# Mutating an antibody Fv against a rhodanese domain

The target is a rhodanese domain-containing protein from Butyrivibrio.

Target sequence: MLRFELINSKEMDKYVGNKHAMIIDVRDKTEFNEMHITDAVNIPIEKLEAMYDKMPKDFIYVLYCNGGGTGILAAKELFDRGHITRALLGGINAYDGNYIESE

Starting Fv, numbered sequentially along each chain: VH: EVQLVESGGGLVQPGGSLRLSCAASGFTLSDYVIHWVRQAPGKGLEWVASIYAYRGRTSYADSVKGRFTISADTSKNTAYLQMNSLRAEDTAVYYCARNLDDLKGIIFLLGYFEYWGQGTLVTVSS VL: DIQMTQSPSSLSASVGDRVTITCRASQSIDDDLAWYQQKPGKAPKLLIYSASTLQSGVPSRFSGSRSGTDFTLTISSLQPEDFATYYCQQLYSYSYPVTFGQGTKVEIK

In silico complex, binder last:
Amino acid sequence: MLRFELINSKEMDKYVGNKHAMIIDVRDKTEFNEMHITDAVNIPIEKLEAMYDKMPKDFIYVLYCNGGGTGILAAKELFDRGHITRALLGGINAYDGNYIESE
Amino acid sequence: EVQLVESGGGLVQPGGSLRLSCAASGFTLSDYVIHWVRQAPGKGLEWVASIYAYRGRTSYADSVKGRFTISADTSKNTAYLQMNSLRAEDTAVYYCARNLDDLKGIIFLLGYFEYWGQGTLVTVSS
Amino acid sequence: DIQMTQSPSSLSASVGDRVTITCRASQSIDDDLAWYQQKPGKAPKLLIYSASTLQSGVPSRFSGSRSGTDFTLTISSLQPEDFATYYCQQLYSYSYPVTFGQGTKVEIK
């Protein structure tokens, strides 16, 4: 199993509802509330950056942002700390899967 | 209004079992981490166990690991603490608590305990 | 585990006094500390979280501060309803179970 991987929308959908994975939306709260991937936890990137060394090791972390850049960088930071991570290629802007919701 | 109501406390002999309930109202229990915290008579507070029902995650204090099981029934909006192999040192008032709405609860199963129930007394005595 | 050492274990004070309670962590815990008040026969009540943030509904005479691993709860002018036991609590990371200080009983003089 690859410890760091870029994933597409079909692969993302397999993580939705997976209790051993944590989908992290690193966008701001307003963007999250308007639209986000189902099951995602909103951790804005500046908050996540303060948590990189504190994250539990029993999750696969699946990160996304708007366009993919910030999500990839954050997934790499967690990977460098020994985590299994994934990043959604193209972010939520490119997401064409089945699991969108709003608050 | 957020409420937590514990029940199921009582007198039990060493080696016995007891199940505590924490009935929640005013919020969906599975959206929050629920904690059990106990207080022996005249003593301080001790965290016991936590559950995040949405993801099926649990954690336990070393003092109860292997003997206590925390669980939830989301259809009843209720958390449970199954206590087996009870010892005299388990005698305490048991509180359930909900964390302040923050990420530490969800990610780490930790909490600033914002809401507490009234407590239920468990006495383990021969 | 992270030990939280409170001092004093008890104190006597008069209405209007400034009261200071200290909690020391056995290692760095950032600002991941709460203060609780507990009256006899009642559940604890959250006063302060994140070391210095006042919980909604808590009077402004309560304040919290941090200097390194030393945390302080201050009651600027003690009121009759403040006679209680106070606990600190750390919640630094999932690698360390939540632990409380042993408590400080504030009694009327």
């Amino acid at each position: 199993m690859l410890r760091f991987e870029l994933i597409n929308s079909k692969e993302m959908d397999k993580y939705v509802g997976n209790k051993h994975a944590m989908i992290i939306d690193v966008r701001d709260k307003t963007e999250f509330n308007e639209m986000h991937i189902t099951d995602a936890v909103n951790i804005p990137i500046e908050k996540l950056e303060a948590m990189y060394d504190k994250m539990p090791k029993d999750f696969i972390y699946v990160l996304y942002c708007n366009g993919g850049g910030t999500g990839i960088l954050a997934a790499k930071e967690l990977f460098d700390r020994g985590h299994i991570t994934r990043a959604l290629l193209g972010g939520i802007n490119a997401y064409d899967g089945n699991y969108i919701e709003s608050e | 209004e957020v409420q937590l109501v514990e029940s199921g406390g009582g007198l039990v002999q060493p080696g016995g079992s007891l199940r505590l309930s924490c009935a929640a109202s005013g919020f969906t229990l599975s959206d929050y981490v629920i904690h059990w915290v106990r207080q022996a008579p005249g003593k301080g507070l001790e965290w016991v166990a936590s559950i995040y029902a949405y993801r099926g995650r649990t954690s336990y204090a070393d003092s109860v690991k292997g003997r206590f099981t925390i669980s939830a029934d989301t259809s009843k909006n209720t958390a449970y603490l199954q206590m087996n192999s009870l010892r005299a040192e388990d005698t305490a008032v048991y509180y359930c608590a909900r964390n302040l709405d923050d990420l530490k609860g969800i990610i780490f199963l930790l909490g600033y305990f914002e809401y507490w129930g009234q407590g239920t007394l468990v006495t383990v005595s021969s | 585990d992270i030990q939280m050492t409170q001092s004093p274990s008890s104190l006597s004070a008069s209405v209007g006094d400034r009261v200071t309670i200290t909690c020391r962590a056995s290692q760095s815990i950032d600002d991941d500390l709460a203060w609780y008040q507990q009256k006899p026969g009642k559940a604890p009540k959250l006063l302060i979280y994140s070391a210095s943030t006042l919980q909604s509904g808590v009077p402004s005479r309560f304040s919290g501060s941090r200097s390194g691993t030393d945390f302080t709860l201050t009651i600027s002018s003690l009121q009759p309803e403040d006679f209680a036991t106070y606990y600190c609590q750390q919640l630094y990371s999932y690698s360390y179970p939540v632990t409380f200080g042993q408590g400080t009983k504030v009694e009327i003089k």

All structures and outcomes here come from comparing computed models, not from measurements.

## H:R55Y

Heavy-chain (H:) residue H:R55, in CDR-H2, has no assignable contacts because the starting design lacks a reliable pose. What does tyrosine do here?

Predicted affinity increases greatly. H:Y55 rests against target residues K19, M22 and F59 (target residues carry no prefix). Its ring probably suits these largely nonpolar side chains, whereas arginine would bring positive charge near K19. This variant becomes the template, the best design so far and the basis for further mutations.

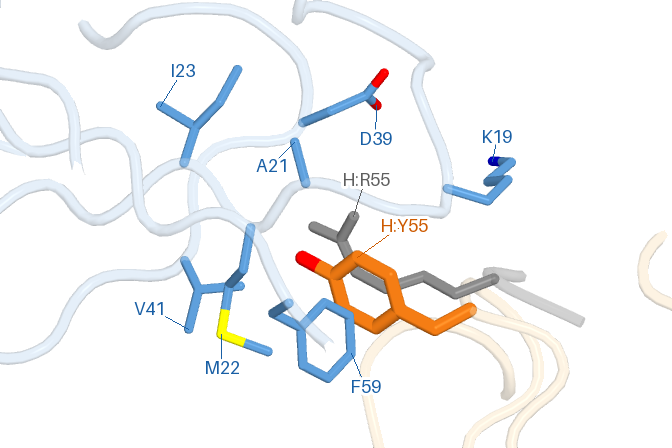
H:R55Y near K19, M22 and F59, with the old side chain gray, the new one orange and target residues blue. These views use one predicted model apiece and draw its polar contacts as dashes; a bond that most other predictions lack is treated as absent in the text.

## H:R57V, H:D101G and L:D30V

H:R57 in CDR-H2 forms a salt bridge with D58 and touches F59, H:D101 in CDR-H3 grazes K29, and light-chain (L:) residue L:D30 in CDR-L1 pairs with K54. What happens without these charges?

The modelled interface deteriorates sharply, leaving no trustworthy pose. Losing the salt bridges is a plausible cause, though no mutation is isolated.

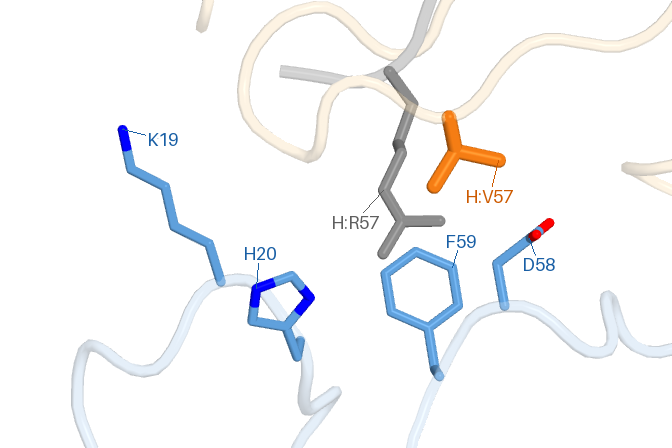
H:R57V beside D58 and F59.

## H:G105Y

H:G105 in CDR-H3 has no lasting contact with the target. How does tyrosine fare in its place?

It is expected to hurt. The tyrosine finds no steady partner either, although L:Y94 gains contact with K54. The contacts do not explain the decline.

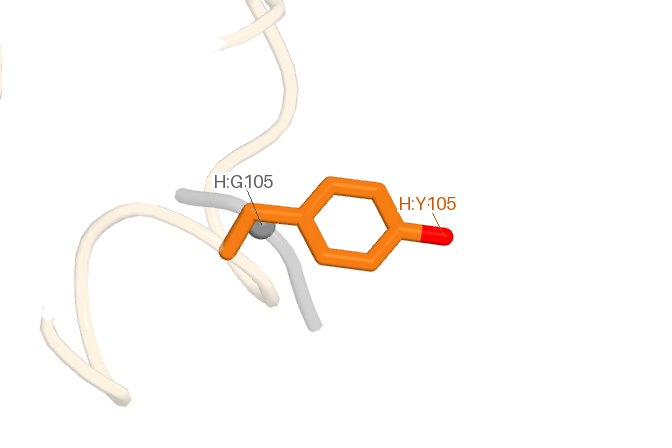
H:G105Y, with no target residue close enough to draw.

## H:Y54W

H:Y54 in CDR-H2 lies against K19 and D39 and hydrogen-bonds to D39. What does a larger aromatic do?

It is predicted to diminish binding. Tryptophan still touches D39 but loses K19 and the hydrogen bond. Its fused rings may fit this site less well than a single ring.

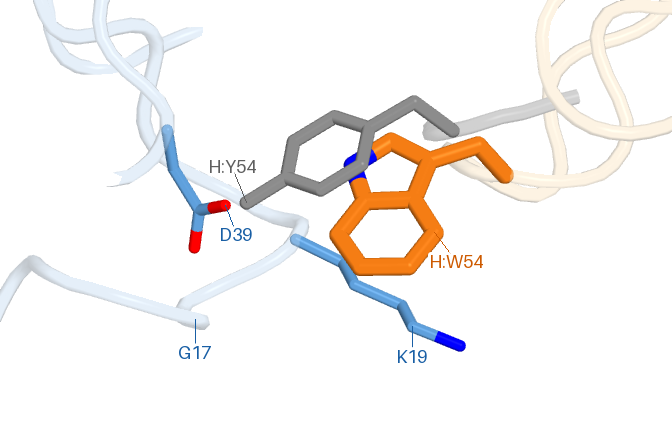
H:Y54W near G17, K19 and D39.

## H:Y55N, H:G105R and L:A51G

H:Y55 contacts K19, M22 and F59, while neither H:G105 nor L:A51 in CDR-L2 steadily touches the target. How does replacing them turn out?

The variant is far inferior by the score and cannot be placed reliably. Asparagine is too small and polar to replace the ring of H:Y55, which makes it the likeliest cause, but the other mutations may contribute.

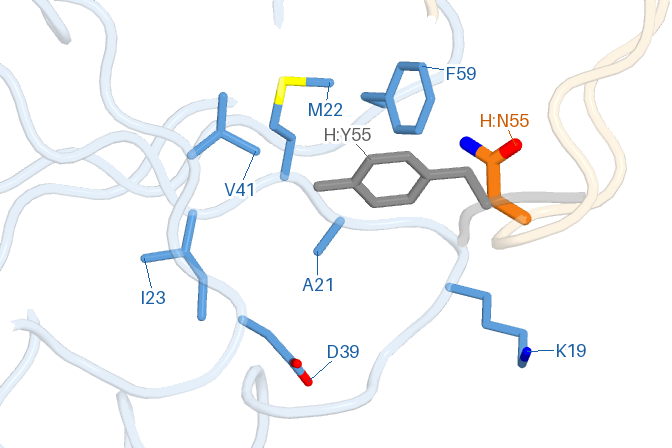
H:Y55N beside K19, M22 and F59.

## H:Y54F and L:S95E

H:Y54 touches K19 and D39, with a hydrogen bond to the latter, and L:S95 in CDR-L3 has no steady partner. What follows from removing the tyrosine's hydroxyl and making the serine a glutamate?

The modelled interface improves, and this variant becomes the template. H:F54 still meets K19 and D39, suggesting that the ring matters more than the hydrogen bond. L:E95 makes no consistent contact, while H:I107 gains one with P56. Neither mutation can take the credit alone.

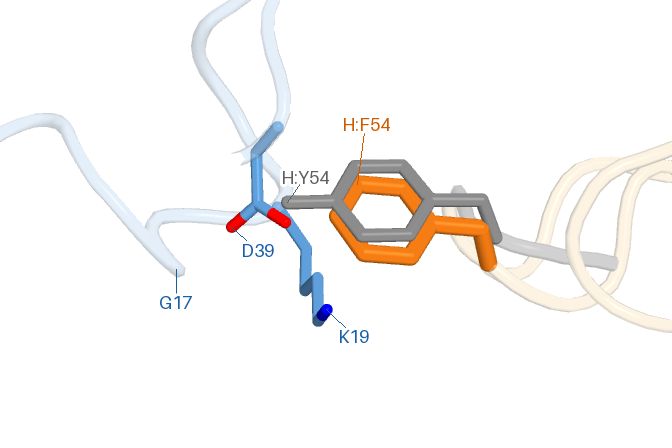
H:Y54F near G17, K19 and D39.

## H:N99D and L:Y94M

H:N99 in CDR-H3 has no stable target contact, whereas L:Y94 in CDR-L3 sits against M55 and P56. What is the effect of aspartate and methionine?

Predicted affinity decreases. Neither new residue holds on to the target, the pose shifts, and H:I107 loses P56. A flexible methionine may cover proline less well than a flat ring does, though H:N99D could also matter.

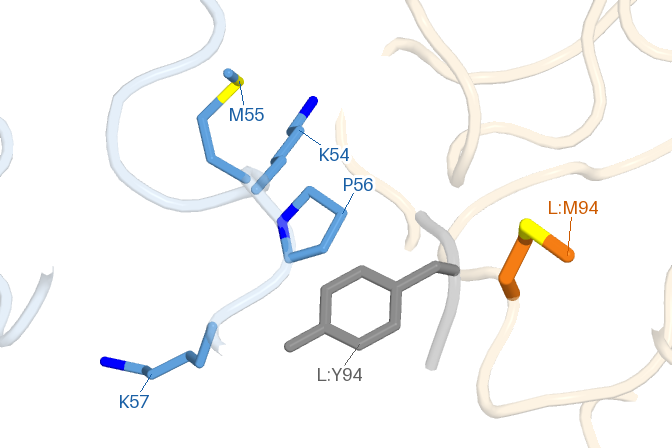
L:Y94M near K54, M55, P56 and K57.

## H:F54L and H:K104R

H:F54 meets K19 and D39. H:K104 in CDR-H3 touches M51 and lies near the like charge of K54. How do leucine and arginine compare?

They are expected to hurt badly, and no dependable pose remains. Leucine lacks the flat ring, and arginine keeps the positive charge on a larger group. Either could be responsible.

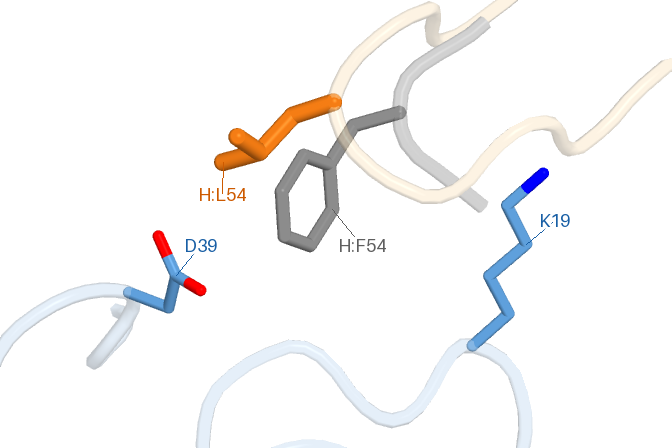
H:F54L beside K19 and D39.

## H:G105Y on the updated template

H:G105 still has no steady partner. What does tyrosine do now that H:F54 and L:E95 are present?

Predicted affinity decreases steeply. H:Y105 again makes no lasting contact, while H:L103 gains one with V41. These contacts do not account for the drop; perhaps the loop, in this setting, needs glycine's flexibility.

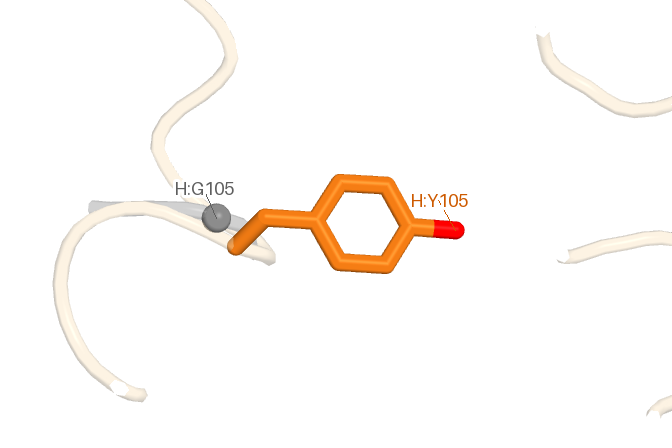
H:G105Y, with no target residue within drawing range.

## H:R57F, H:N99D and H:G105Y

H:R57 forms a salt bridge with D58, hydrogen-bonds to its backbone and touches F59. H:N99 and H:G105 lack steady contacts. What happens when all three change together?

The combination is predicted to boost binding and becomes the template. The pose shifts: H:F57 lies across P56, D58 and F59, and H:Y105 now reaches K29 and F32 and hydrogen-bonds to N33. H:K104 gains contacts with F32 and E103 and a backbone-to-backbone hydrogen bond with N42, while H:I107 leaves P56.

Since H:G105Y alone is unfavorable on both earlier templates, its companions probably allow a pose in which the ring reaches the target's helix.

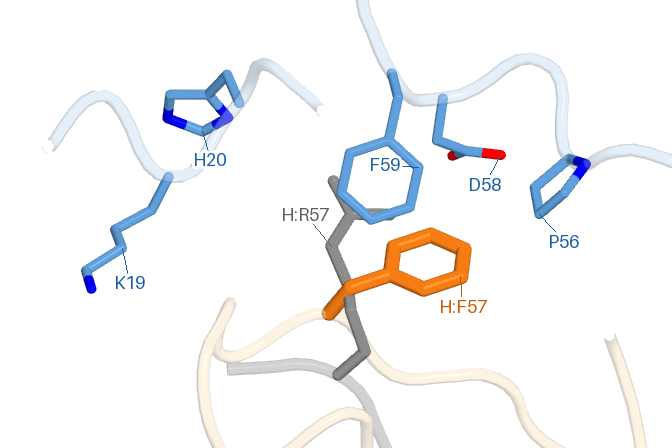
H:R57F near P56, D58 and F59.

## H:F57L and H:L103T

H:F57 covers P56, D58 and F59, and H:L103 in CDR-H3 only brushes V41. What do smaller side chains do?

The modelled interface deteriorates severely, with no reliable placement. Loss of the ring against P56 and F59 seems the likelier cause, but threonine could also disturb CDR-H3.

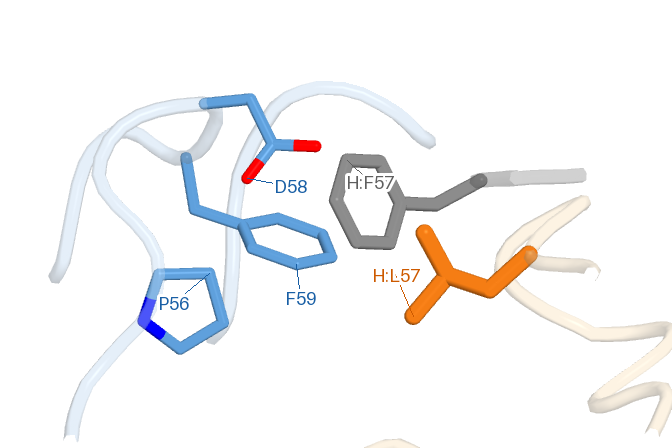
H:F57L beside P56, D58 and F59.

## H:Y55R and H:D101S

H:Y55 rests on K19, M22 and F59, while H:D101 now has no steady contact. How does the original arginine fare alongside a new serine?

The pair is predicted to diminish binding greatly, and the pose becomes uncertain. H:D101S is not tested separately, but the result mirrors the first variant and supports a central role for H:Y55.

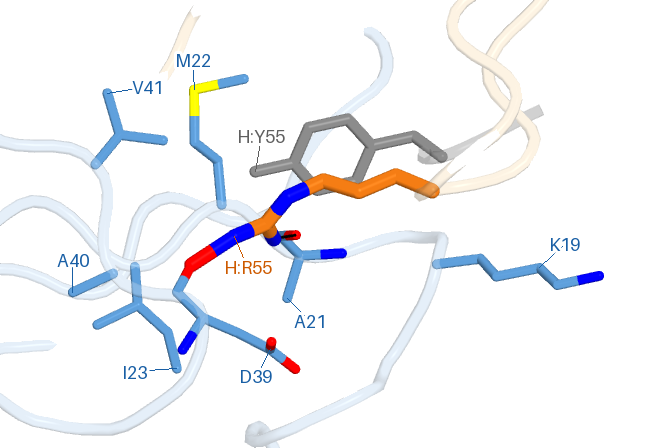
H:Y55R near K19, M22 and D39.

## H:F57W and H:K104N

H:F57 contacts P56, D58 and F59. H:K104 lies against F32 and E103, forms a salt bridge with E103 and pairs its backbone with that of N42. What do tryptophan and asparagine change?

The variant is inferior by the score. H:W57 keeps the same partners, but H:N104 only skims N42 and I43. H:Y105 loses F32 and its hydrogen bond to N33, although L:Y94 gains M55. The long, charged lysine probably helps hold this stretch of CDR-H3 against the target.

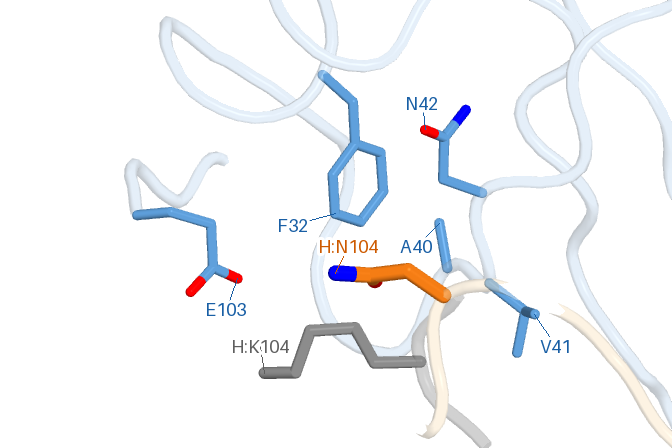
H:K104N near F32, N42 and E103.

## H:F57W and H:L103M

H:F57 spans P56, D58 and F59, and H:L103 lightly touches V41. What if tryptophan comes with methionine instead?

Predicted affinity is essentially unchanged, so the template stays. H:W57 keeps D58 and F59 but not P56, H:M103 just grazes V41, and L:Y94 gains a backbone-to-backbone hydrogen bond with K54. Tryptophan appears tolerated, which points to H:K104N as the previous variant's liability.

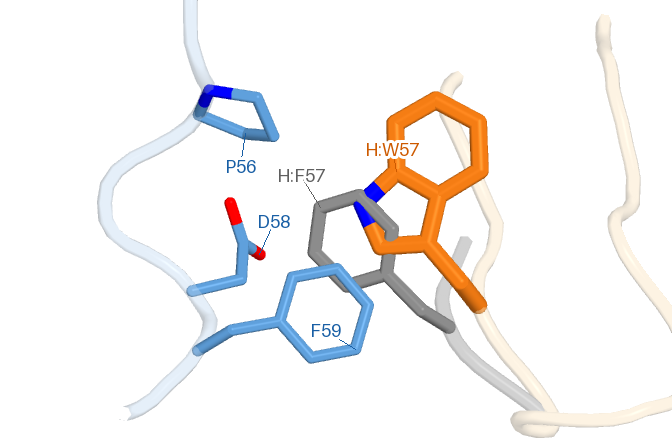
H:F57W beside P56, D58 and F59.

## H:Y52L and H:F57Y

H:Y52 in CDR-H2 has no stable target contact, while H:F57 rests on P56, D58 and F59. What results from leucine at the first site and an added hydroxyl at the second?

The pair is expected to help and is carried forward. H:Y57 keeps the same partners, and H:L52 has no steady one. The contacts reveal neither the reason for the gain nor which mutation supplies it.

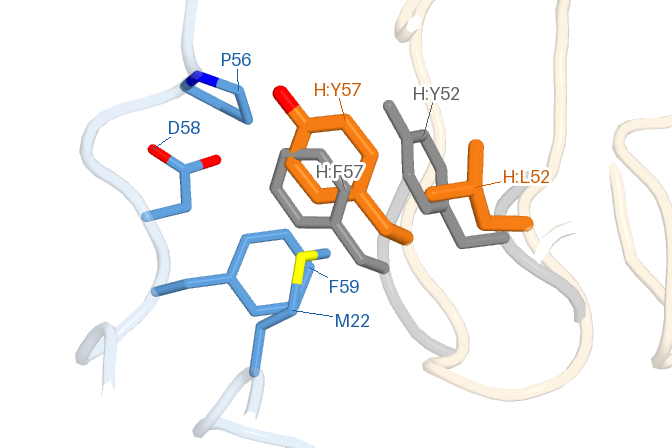
H:F57Y and H:Y52L with M22, P56, D58 and F59.

## The resulting design and what the target favors

The last variant is the best overall, far superior to the start by the score, and its interface is confidently modelled. It carries H:Y52L, H:Y54F, H:R55Y, H:R57Y, H:N99D, H:G105Y and L:S95E.

Final sequence: VH: EVQLVESGGGLVQPGGSLRLSCAASGFTLSDYVIHWVRQAPGKGLEWVASILAFYGYTSYADSVKGRFTISADTSKNTAYLQMNSLRAEDTAVYYCARDLDDLKYIIFLLGYFEYWGQGTLVTVSS VL: DIQMTQSPSSLSASVGDRVTITCRASQSIDDDLAWYQQKPGKAPKLLIYSASTLQSGVPSRFSGSRSGTDFTLTISSLQPEDFATYYCQQLYSYEYPVTFGQGTKVEIK

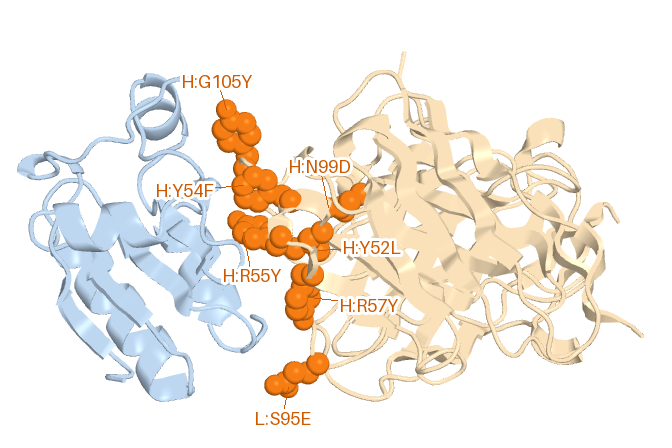
The final complex, with the target pale blue, the binder pale orange and side chains that differ from the start as orange spheres.

The predictions favor an aromatic CDR-H2. The clearest case is H:Y55 against K19, M22 and F59. Beside it, H:F54 offers a single ring to K19 and D39, and H:Y57 covers P56, D58 and F59, a site that accepts several aromatics.

In CDR-H3, they favor H:K104 reaching F32 and E103, and H:Y105 meeting K29, F32 and N33, provided the pose allows it. The backbones of H:K104 and H:I106 hydrogen-bond to that of N42, and nonpolar H:L109 covers M55 and P56.

The modelled light chain answers the target's lysines with acids: L:D30 and L:D32 pair with K54, and L:E95 now pairs with K57. L:Y92 and L:S93 also touch K54, while L:Y94 rests on P56.

The predictions disfavor tryptophan in place of the single ring at H:54, and H:G105Y on its own. Mostly on the evidence of combined mutations, they also argue against removing the rings at H:54, H:55, H:57 or L:94, shortening H:K104, or neutralizing L:D30.